Substitutions in a nanobody designed against the KH domain of ribosomal protein uS3

The target was the type-2 KH domain of small ribosomal subunit protein uS3 from Coxiella burnetii. The site comprised a helical surface bearing charged and nonpolar side chains, the edge of a neighbouring β-strand, and adjoining loops.

Target sequence: VRQLLQKRLKGAAVSRIQIERPARNAKIIIHSARPGVIIGKKGGEIEALRDEIFKVMKVPVHITIEEVR

Starting nanobody (VHH) sequence: EVQLVESGGGLVQPGGSLRLSCAASGFTFRPPHEIGWVRRAPGKGEELVARIFIYDGSTSYADSVKGRFTISADISKNTAYLQMNSLRVEDTAVYYCAKDLVLFSSGRIYAAYWGQGTLVTVSS

Modelled complex:
């Protein structure tokens, strides 16, 4: 999952990716200086990312963005 | 064209119940999708009330509504619901249906699509 995220997000100035597994869910915390690149136009990029993460993990995935400066 | 349309809001007395509906069009609910309800009261920020994950039906709720509200989804009708019981005055807000929430650590809430909102007023 980390390699997938690093590949899909390489244009988004990501400094850190945290992956946590509370209660059989997955929580992914993306630290980025450019959260708009992660979301994409009308959310097209974040929607595609959710699809890819689900294919790998097969569990509910909660995405949190921590904006860094 | 993706749309989310809320209905079921209105005026209700404290202790009463309402059921909100969120009818989706332009897409069908799929396993990676998440549907949530976000409310906004006058003078207050956004609050994520409930969410449901389509894959397995798992849910989560804000502490302020646990035990009183229930979120559900009917995939065959492409509709999500929020059953609100034991309503209180502080539940008064505009309730928005949202698809695929992204939370910011600041407390800001992003979603790919939002409905227009339905007003719930709890008052004597």
């Amino acid at each position: 999952v980390r390699q997938l995220l690093q590949k899909r997000l390489k244009g988004a100035a990501v400094s850190r990716i945290q992956i946590e597994r509370p209660a059989r869910n997955a929580k992914i915390i993306i630290h980025s200086a450019r959260p708009g690149v992660i979301i994409g136009k009308k959310g097209g990029e974040i929607e595609a990312l959710r699809d890819e993460i689900f294919k790998v993990m097969k569990v509910p995935v909660h995405i949190t963005i921590e904006e860094v400066r | 064209e993706v749309q989310l349309v809320e209905s079921g809001g209105g005026l209700v007395q404290p202790g009463g119940s309402l059921r909100l509906s969120c009818a989706a069009s332009g897409f069908t609910f799929r396993p990676p999708h998440e549907i949530g309800w976000v409310r906004r009261a006058p003078g207050k920020g956004e609050e994520l009330v409930a969410r449901i994950f389509i894959y397995d039906g798992s849910t989560s709720y804000a502490d302020s509504v646990k035990g009183r509200f229930t979120i559900s989804a009917d995939i065959s009708k492409n509709t999500a619901y929020l059953q609100m019981n034991s309503l209180r005055v502080e539940d008064t807000a505009v309730y928005y249906c949202a698809k695929d929430l992204v939370l910011f650590s600041s407390g800001r809430i992003y979603a790919a699509y939002w409905g227009q909102g339905t007003l719930v007023t709890v008052s004597s």

All structures and binding effects described here were predicted computationally, and none was measured. Residues are numbered sequentially along each chain, not by an antibody scheme.

In the starting model, CDR1 lay against target Arg50, Asp51 and Phe54, and CDR2 against target Phe54, Val59, Pro60 and His62. CDR3 paired with the backbone of target Ile63 and Ile65 and reached across to the helical surface. Each mutant was made from, and compared with, the current lead, initially the starting design.

1. V102F gave a predicted loss. Binder Val102 in CDR3 had rested against target Ile46, Ile63 and Ile65, whereas the mutant could not be placed reliably. These isoleucines offer a nonpolar environment, so the difficulty may have been fitting a larger, rigid ring in this sequence background.

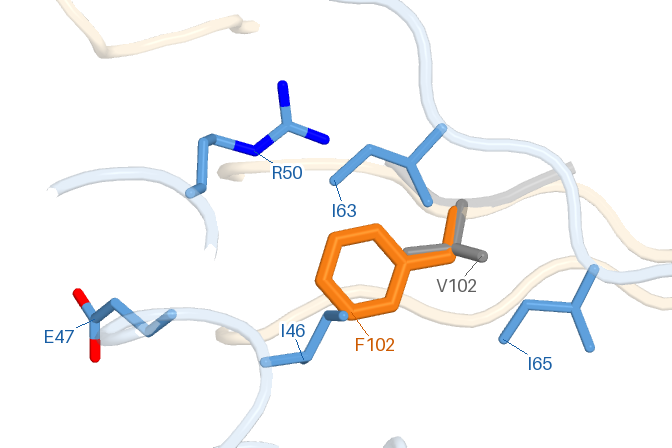
Binder V102F beside target Ile46, Ile63 and Ile65, with the old side chain in gray, the new one in orange and target residues in blue. Each close-up shows one of several predicted models, with close polar atoms joined by dashes; the text goes by what most predictions agree on, which may be fewer bonds.

2. L103F left predicted binding essentially unchanged. Like the leucine, binder Phe103 formed backbone hydrogen bonds with target Ile63 and Ile65, although binder Asp56 lost contact with target Pro60. Such strand pairing uses main-chain atoms, which probably explains the tolerance. The substitution was not retained.

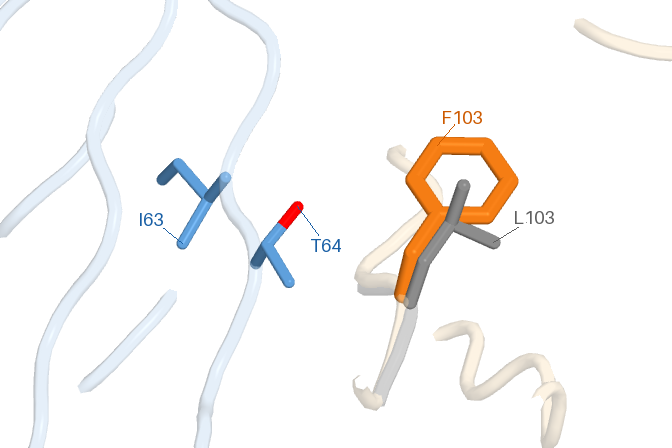
Binder L103F next to target Ile63 and Thr64.

3. R51S+L101D+F104P was predicted to weaken binding. Binder Arg51 had hydrogen-bonded to target His62, binder Leu101 had made a backbone hydrogen bond to target Arg50, and binder Phe104 had covered target Pro35, Ile39 and Ile65. The mutant had no dependable binding geometry. Proline might have distorted the paired segment of CDR3, but the three effects could not be separated.

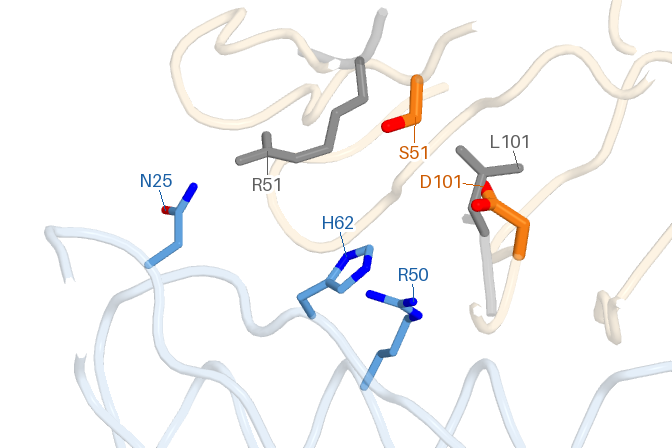
Binder L101D and R51S with target Asn25, Arg50 and His62.

4. L103Y+Y110F was neutral in the prediction and was not kept. Binder Tyr103 preserved the backbone pairing with target Ile63 and Ile65. Binder Phe110 lay against target Ile39 and Gly43 but lacked the tyrosine's hydrogen bond to the Gly43 backbone. This suggested that the hydroxyl was dispensable while the ring remained.

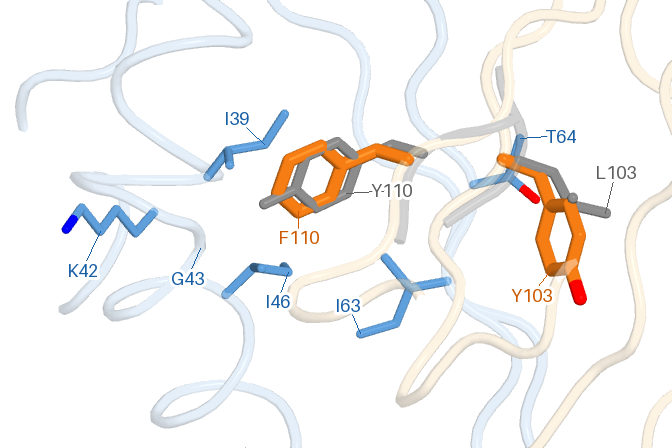
Binder Y110F and L103Y among target Ile39, Gly43, Ile63 and Thr64.

5. S105G made no appreciable difference to predicted binding, and the starting design remained the current lead. Binder Gly105 kept the backbone hydrogen bond with target Ile65 but gave up the serine's contact with target Glu66, which apparently contributed little.

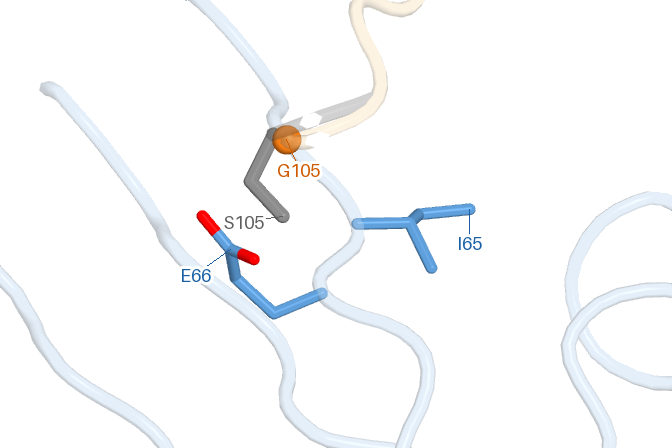
Binder S105G alongside target Ile65 and Glu66.

6. Y55K+S105T produced a predicted gain and became the current lead. Binder Tyr55 had contacted target Phe54, and Lys55 reached both Phe54 and Pro60. Binder Thr105 maintained the serine's contacts with target Ile65 and Glu66. Binder Phe53 also gained target Asn25 and His62, while binder Asp56 left target Pro60. Threonine favors extended backbones and may have steadied the strand pairing, but neither substitution was tested alone.

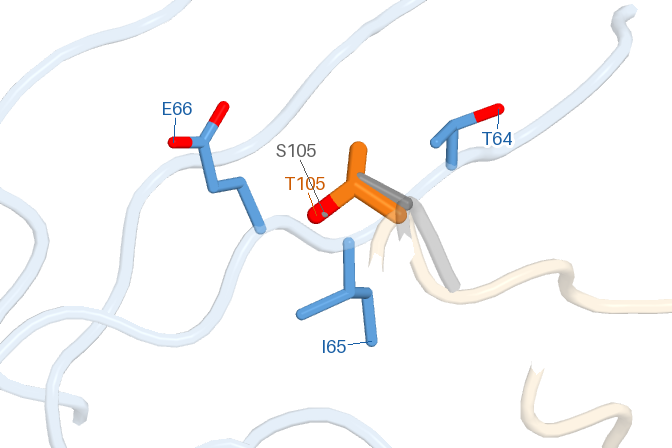
Binder S105T with target Thr64, Ile65 and Glu66.

7. With L103W, the modelled interface deteriorated. Binder Trp103 kept the backbone hydrogen bonds to target Ile63 and Ile65, and the only contact lost was between binder Asp100 and target Glu47. The contacts did not readily explain the result.

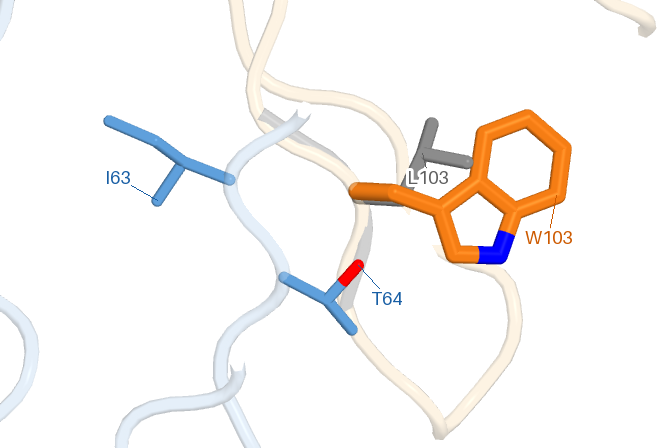
Binder L103W beside target Ile63 and Thr64.

8. P32Y+Y110L caused a large predicted loss. In the current lead, binder Pro32 sat against target Phe54, and binder Tyr110 lay on target Ile39 and Gly43, hydrogen-bonding to the latter's backbone. No reliable complex emerged for the mutant. Exchanging a compact, rigid proline for a bulky residue, removing the ring at binder position 110, or both could have been responsible.

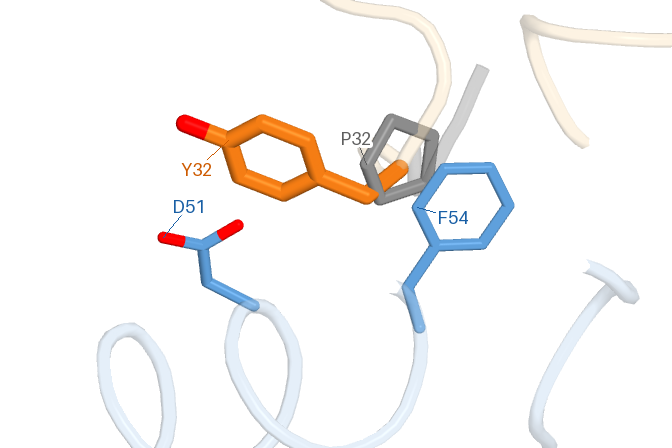
Binder P32Y near target Asp51 and Phe54.

9. R30E+V102E+A112V was predicted to weaken binding severely. Binder Arg30 had formed a salt bridge with target Asp51, binder Val102 had contacted target Ile63 and Ile65, and binder Ala112 had touched target Glu47. The mutant's placement was uncertain. In the previous geometry, one glutamate would have faced a like charge and the other a nonpolar patch, both plausible penalties, although neither was isolated.

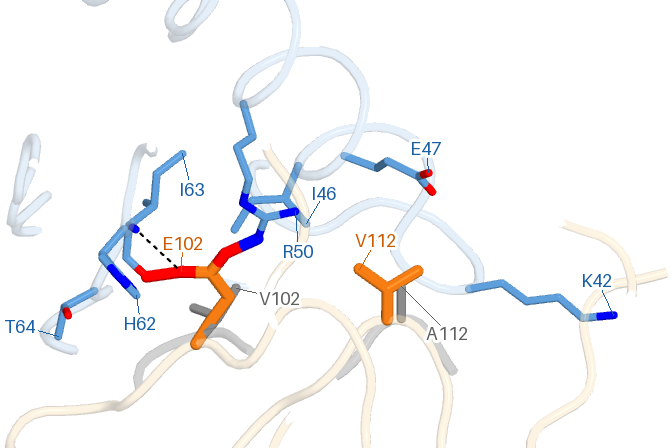
Binder V102E and A112V amid target Ile46, Glu47, Arg50 and Ile63.

10. K55N+F104N resulted in a predicted loss. Binder Asn55 retained target Pro60 but no longer reached Phe54. Binder Phe104 had packed against target Pro35, Ile39 and Ile65, whereas Asn104 only grazed that region. Binder Tyr110 also lost its hydrogen bond to target Gly43. The short polar side chains may have covered the nonpolar surfaces less well, and a new salt bridge from binder Asp100 to target Arg50 evidently did not compensate.

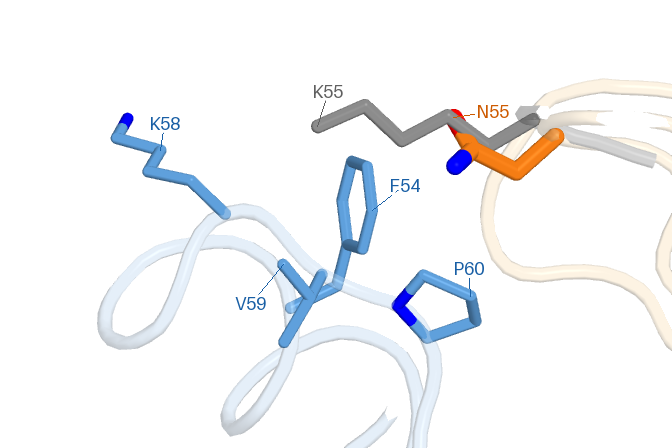
Binder K55N with target Phe54, Lys58, Val59 and Pro60.

11. P32L+K55Q+L101Y worsened the modelled interface. Binder Leu32 added target Asp51 to the proline's contact with Phe54, but neighbouring binder Pro31 came away from that ring. Binder Gln55 kept target Phe54 and lost Pro60, while binder Tyr101 preserved the backbone hydrogen bond to target Arg50. Binder Phe53 also lost target Asn25 and Val61. Disturbed CDR1 and CDR2 packing may have outweighed gains elsewhere, including a salt bridge between binder Arg108 and target Glu67.

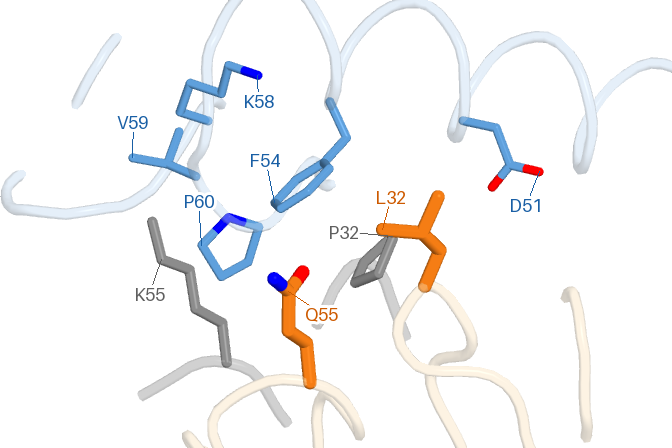
Binder P32L and K55Q near target Asp51, Phe54 and Pro60.

12. V102F, made in the lead carrying Y55K+S105T, gave a large predicted loss. Binder Val102 had contacted target Ile63 and Ile65, and the mutant again lacked a credible bound arrangement. The ring was apparently not accommodated in this background either, though no contacts were available to show why.

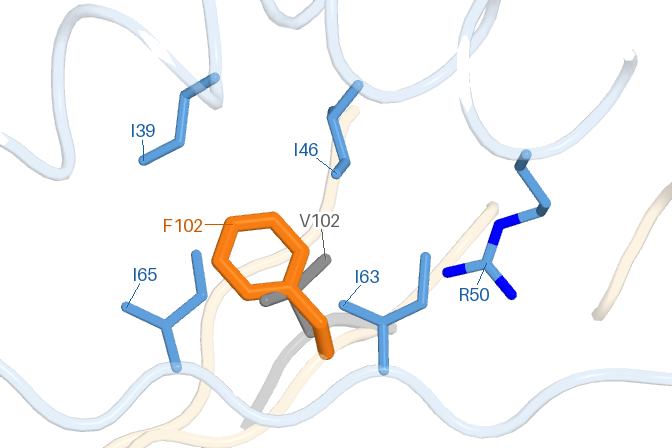
Binder V102F among target Ile39, Ile46, Ile63 and Ile65.

13. P31L+F53M was predicted to weaken binding. Binder Leu31 lost the proline's contact with target Phe54 and merely brushed Asp51. Binder Phe53 had spanned target Asn25, Pro60, Val61 and His62, of which Met53 kept only Pro60. The salt bridge from binder Arg30 to target Asp51 also disappeared, as did the packing of binder Lys55. Both substitutions replaced rings with flexible chains, which may have loosened the fit.

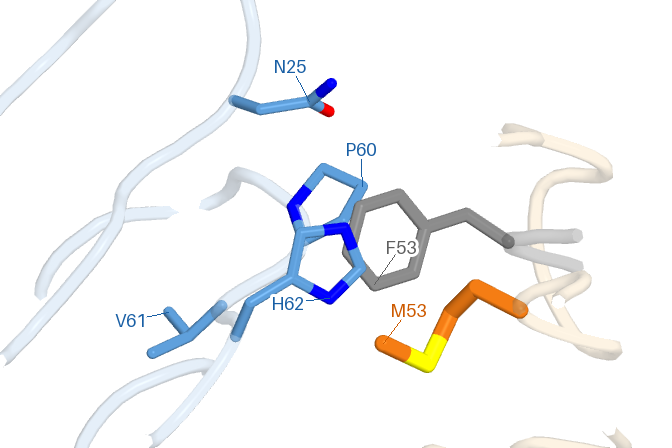
Binder F53M facing target Asn25, Pro60, Val61 and His62.

14. With D56L+D100V+F104Y, the modelled interface improved, and all three substitutions entered the current lead. Binder Asp56 had scarcely reached the target, whereas Leu56 packed against target Phe54 and Pro60, taking over from binder Lys55. Binder Val100 made little contact but removed a negative charge close to target Glu47. Binder Tyr104 kept target Pro35 and Ile65 while losing Ile39, and binder Pro32 gained a backbone hydrogen bond to target Arg50. Better nonpolar coverage and relief of repulsion were plausible contributors, but their shares were unresolved.

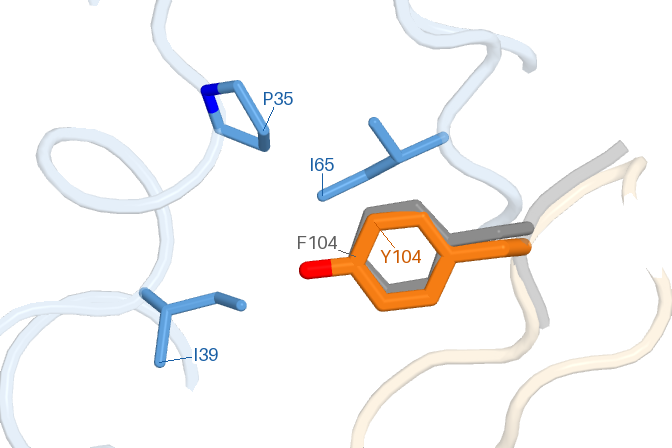
Binder F104Y beside target Pro35, Ile39 and Ile65.

15. P32W led to a large predicted loss. Binder Trp32 retained the proline's interactions with target Arg50, Asp51 and Phe54 and added packing against Arg50. In CDR3, however, binder Leu101 and Tyr110 both lost contact with target Gly43. The bulky indole may have shifted the nanobody, gaining local contact at the expense of the fit elsewhere.

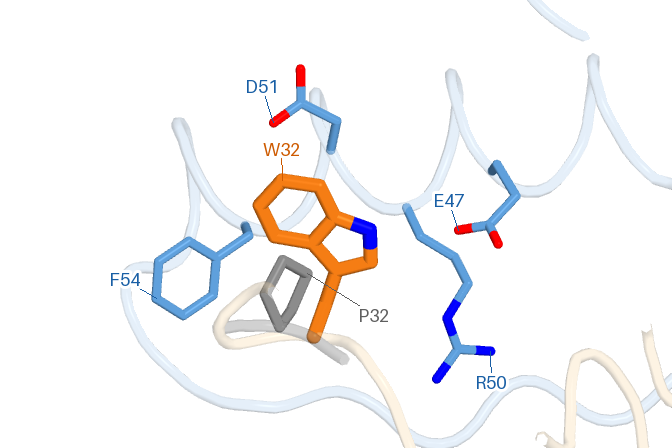
Binder P32W with target Glu47, Arg50, Asp51 and Phe54.

16. V102F, made in the lead that now included D56L+D100V+F104Y, was predicted to strengthen binding and was carried forward. Binder Val102 had touched target Ile46 and Ile65, and Phe102 extended across Ile39 and Ile63 as well. Binder Tyr104 meanwhile drew back from target Pro35 and Ile65. The ring probably filled the isoleucine patch more completely. Because the same substitution had twice been unfavorable, its benefit depended on the background; the nearby changes at binder positions 100 and 104 may have made room for it.

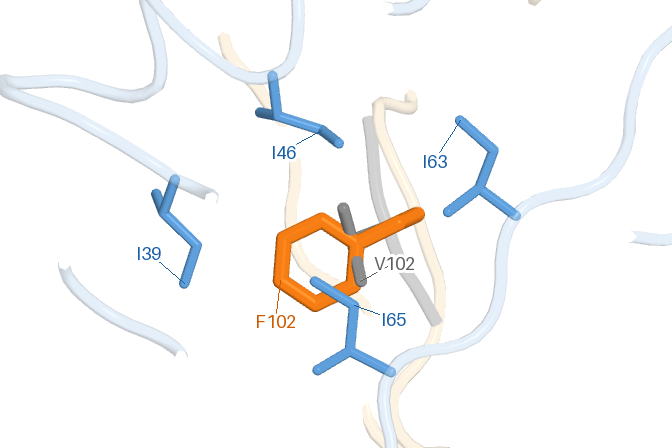
Binder V102F with target Ile39, Ile46, Ile63 and Ile65.

17. F53V+Y110L made the modelled interface deteriorate sharply. Binder Val53 kept target Pro60 but fell short of Val61 and His62. Binder Leu110 kept target Ile39 but lost both the packing and the hydrogen bond at Gly43. The hydrogen bond from binder Arg51 to target His62 also broke. The smaller aliphatic side chains seemed unable to span the surfaces that the rings had covered, although either substitution could have dominated.

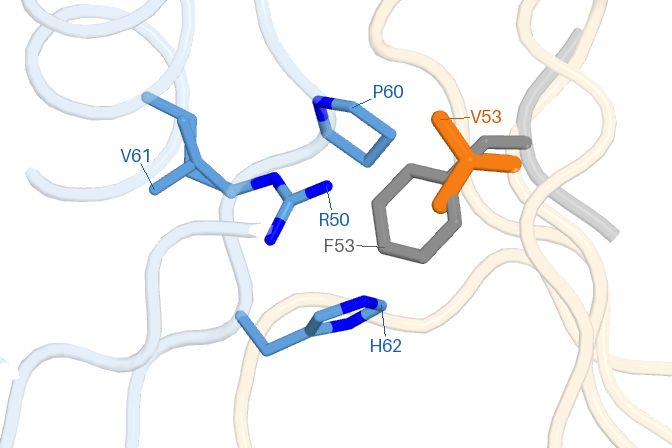
Binder F53V near target Pro60, Val61 and His62.

18. For S58W+L101I+F102G, the predicted loss was large. Binder Trp58 preserved the serine's contacts with target Asn25 and Pro60 and added His62, and binder Ile101 kept most of the leucine's contacts. Binder Gly102, however, left the target isoleucine patch almost untouched. Hydrogen bonds from binder Pro32 to target Arg50 and from binder Arg51 to target His62 were also lost. Removal of the ring was a likely cause, but it was not tested alone.

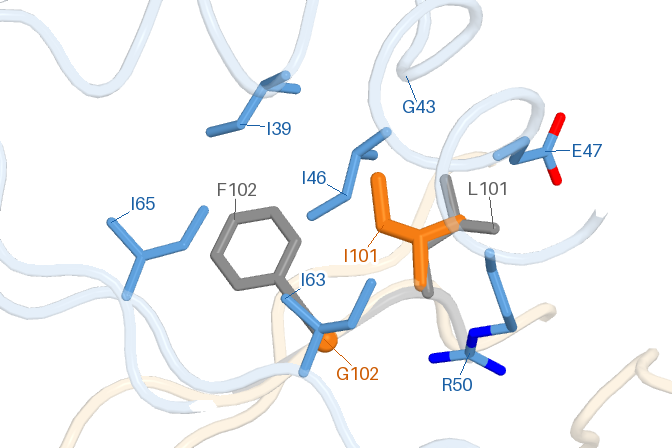
Binder L101I and F102G among target Ile39, Ile46, Arg50, Ile63 and Ile65.

19. L103F+Y104R+Y110N was predicted to weaken binding greatly. Binder Phe103 kept the strand pairing and touched target His62, against which binder Arg51 and Phe53 no longer packed. Binder Arg104, like the tyrosine, made only glancing contacts. Binder Asn110 formed no persistent contact, vacating target Ile39 and Gly43. L103F had been neutral in the starting design, so suspicion fell more on the missing ring at binder position 110, without excluding the other changes.

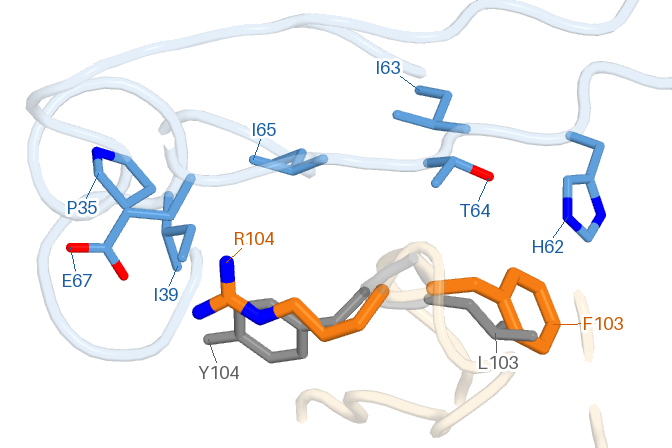
Binder L103F and Y104R with target Pro35, Ile39, His62, Ile63 and Ile65.

The best design overall was mutant 16, which carried Y55K+D56L+D100V+V102F+F104Y+S105T. It showed a large predicted gain over the starting nanobody, and its interface was modelled with confidence.

Final sequence: EVQLVESGGGLVQPGGSLRLSCAASGFTFRPPHEIGWVRRAPGKGEELVARIFIKLGSTSYADSVKGRFTISADISKNTAYLQMNSLRVEDTAVYYCAKVLFLYTSGRIYAAYWGQGTLVTVSS

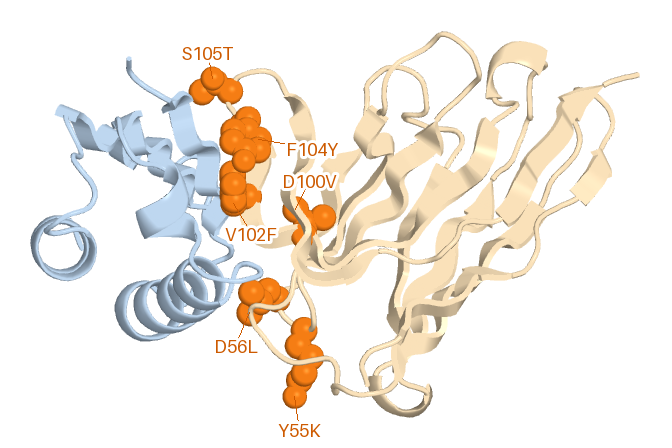
The whole final complex, with the target in pale blue, the binder in pale orange and side chains that differ from the start as orange spheres.

Taken together, the predictions favored a CDR3 that paired with the target strand and covered the adjacent nonpolar surface. Binder positions 103 and 105 supplied the backbone hydrogen bonds to target Ile63 and Ile65. Leucine, phenylalanine or tyrosine served at 103 in the starting background, and serine, glycine or threonine at 105. Binder position 102 called for a hydrophobic side chain against the target isoleucines, with phenylalanine preferred to valine only after D56L+D100V+F104Y. Binder Leu101 and an aromatic ring at 110 covered the region around target Gly43.

Around target Phe54, Pro60 and His62, the favored binder had compact prolines at 31 and 32, an aromatic residue at 53, a nonpolar one at 56 and a hydrogen-bonding arginine at 51. Binder Arg30, Glu34 and Lys99 complemented target Asp51, Arg50 and Glu47, respectively. Many of these preferences rested on combined substitutions or on modelled contacts alone. With that limit, the predictions argued against bulk at binder position 32, tryptophan at 103, glycine or glutamate at 102, loss of the rings at 53 and 110, and acidic side chains facing target Glu47 or Asp51.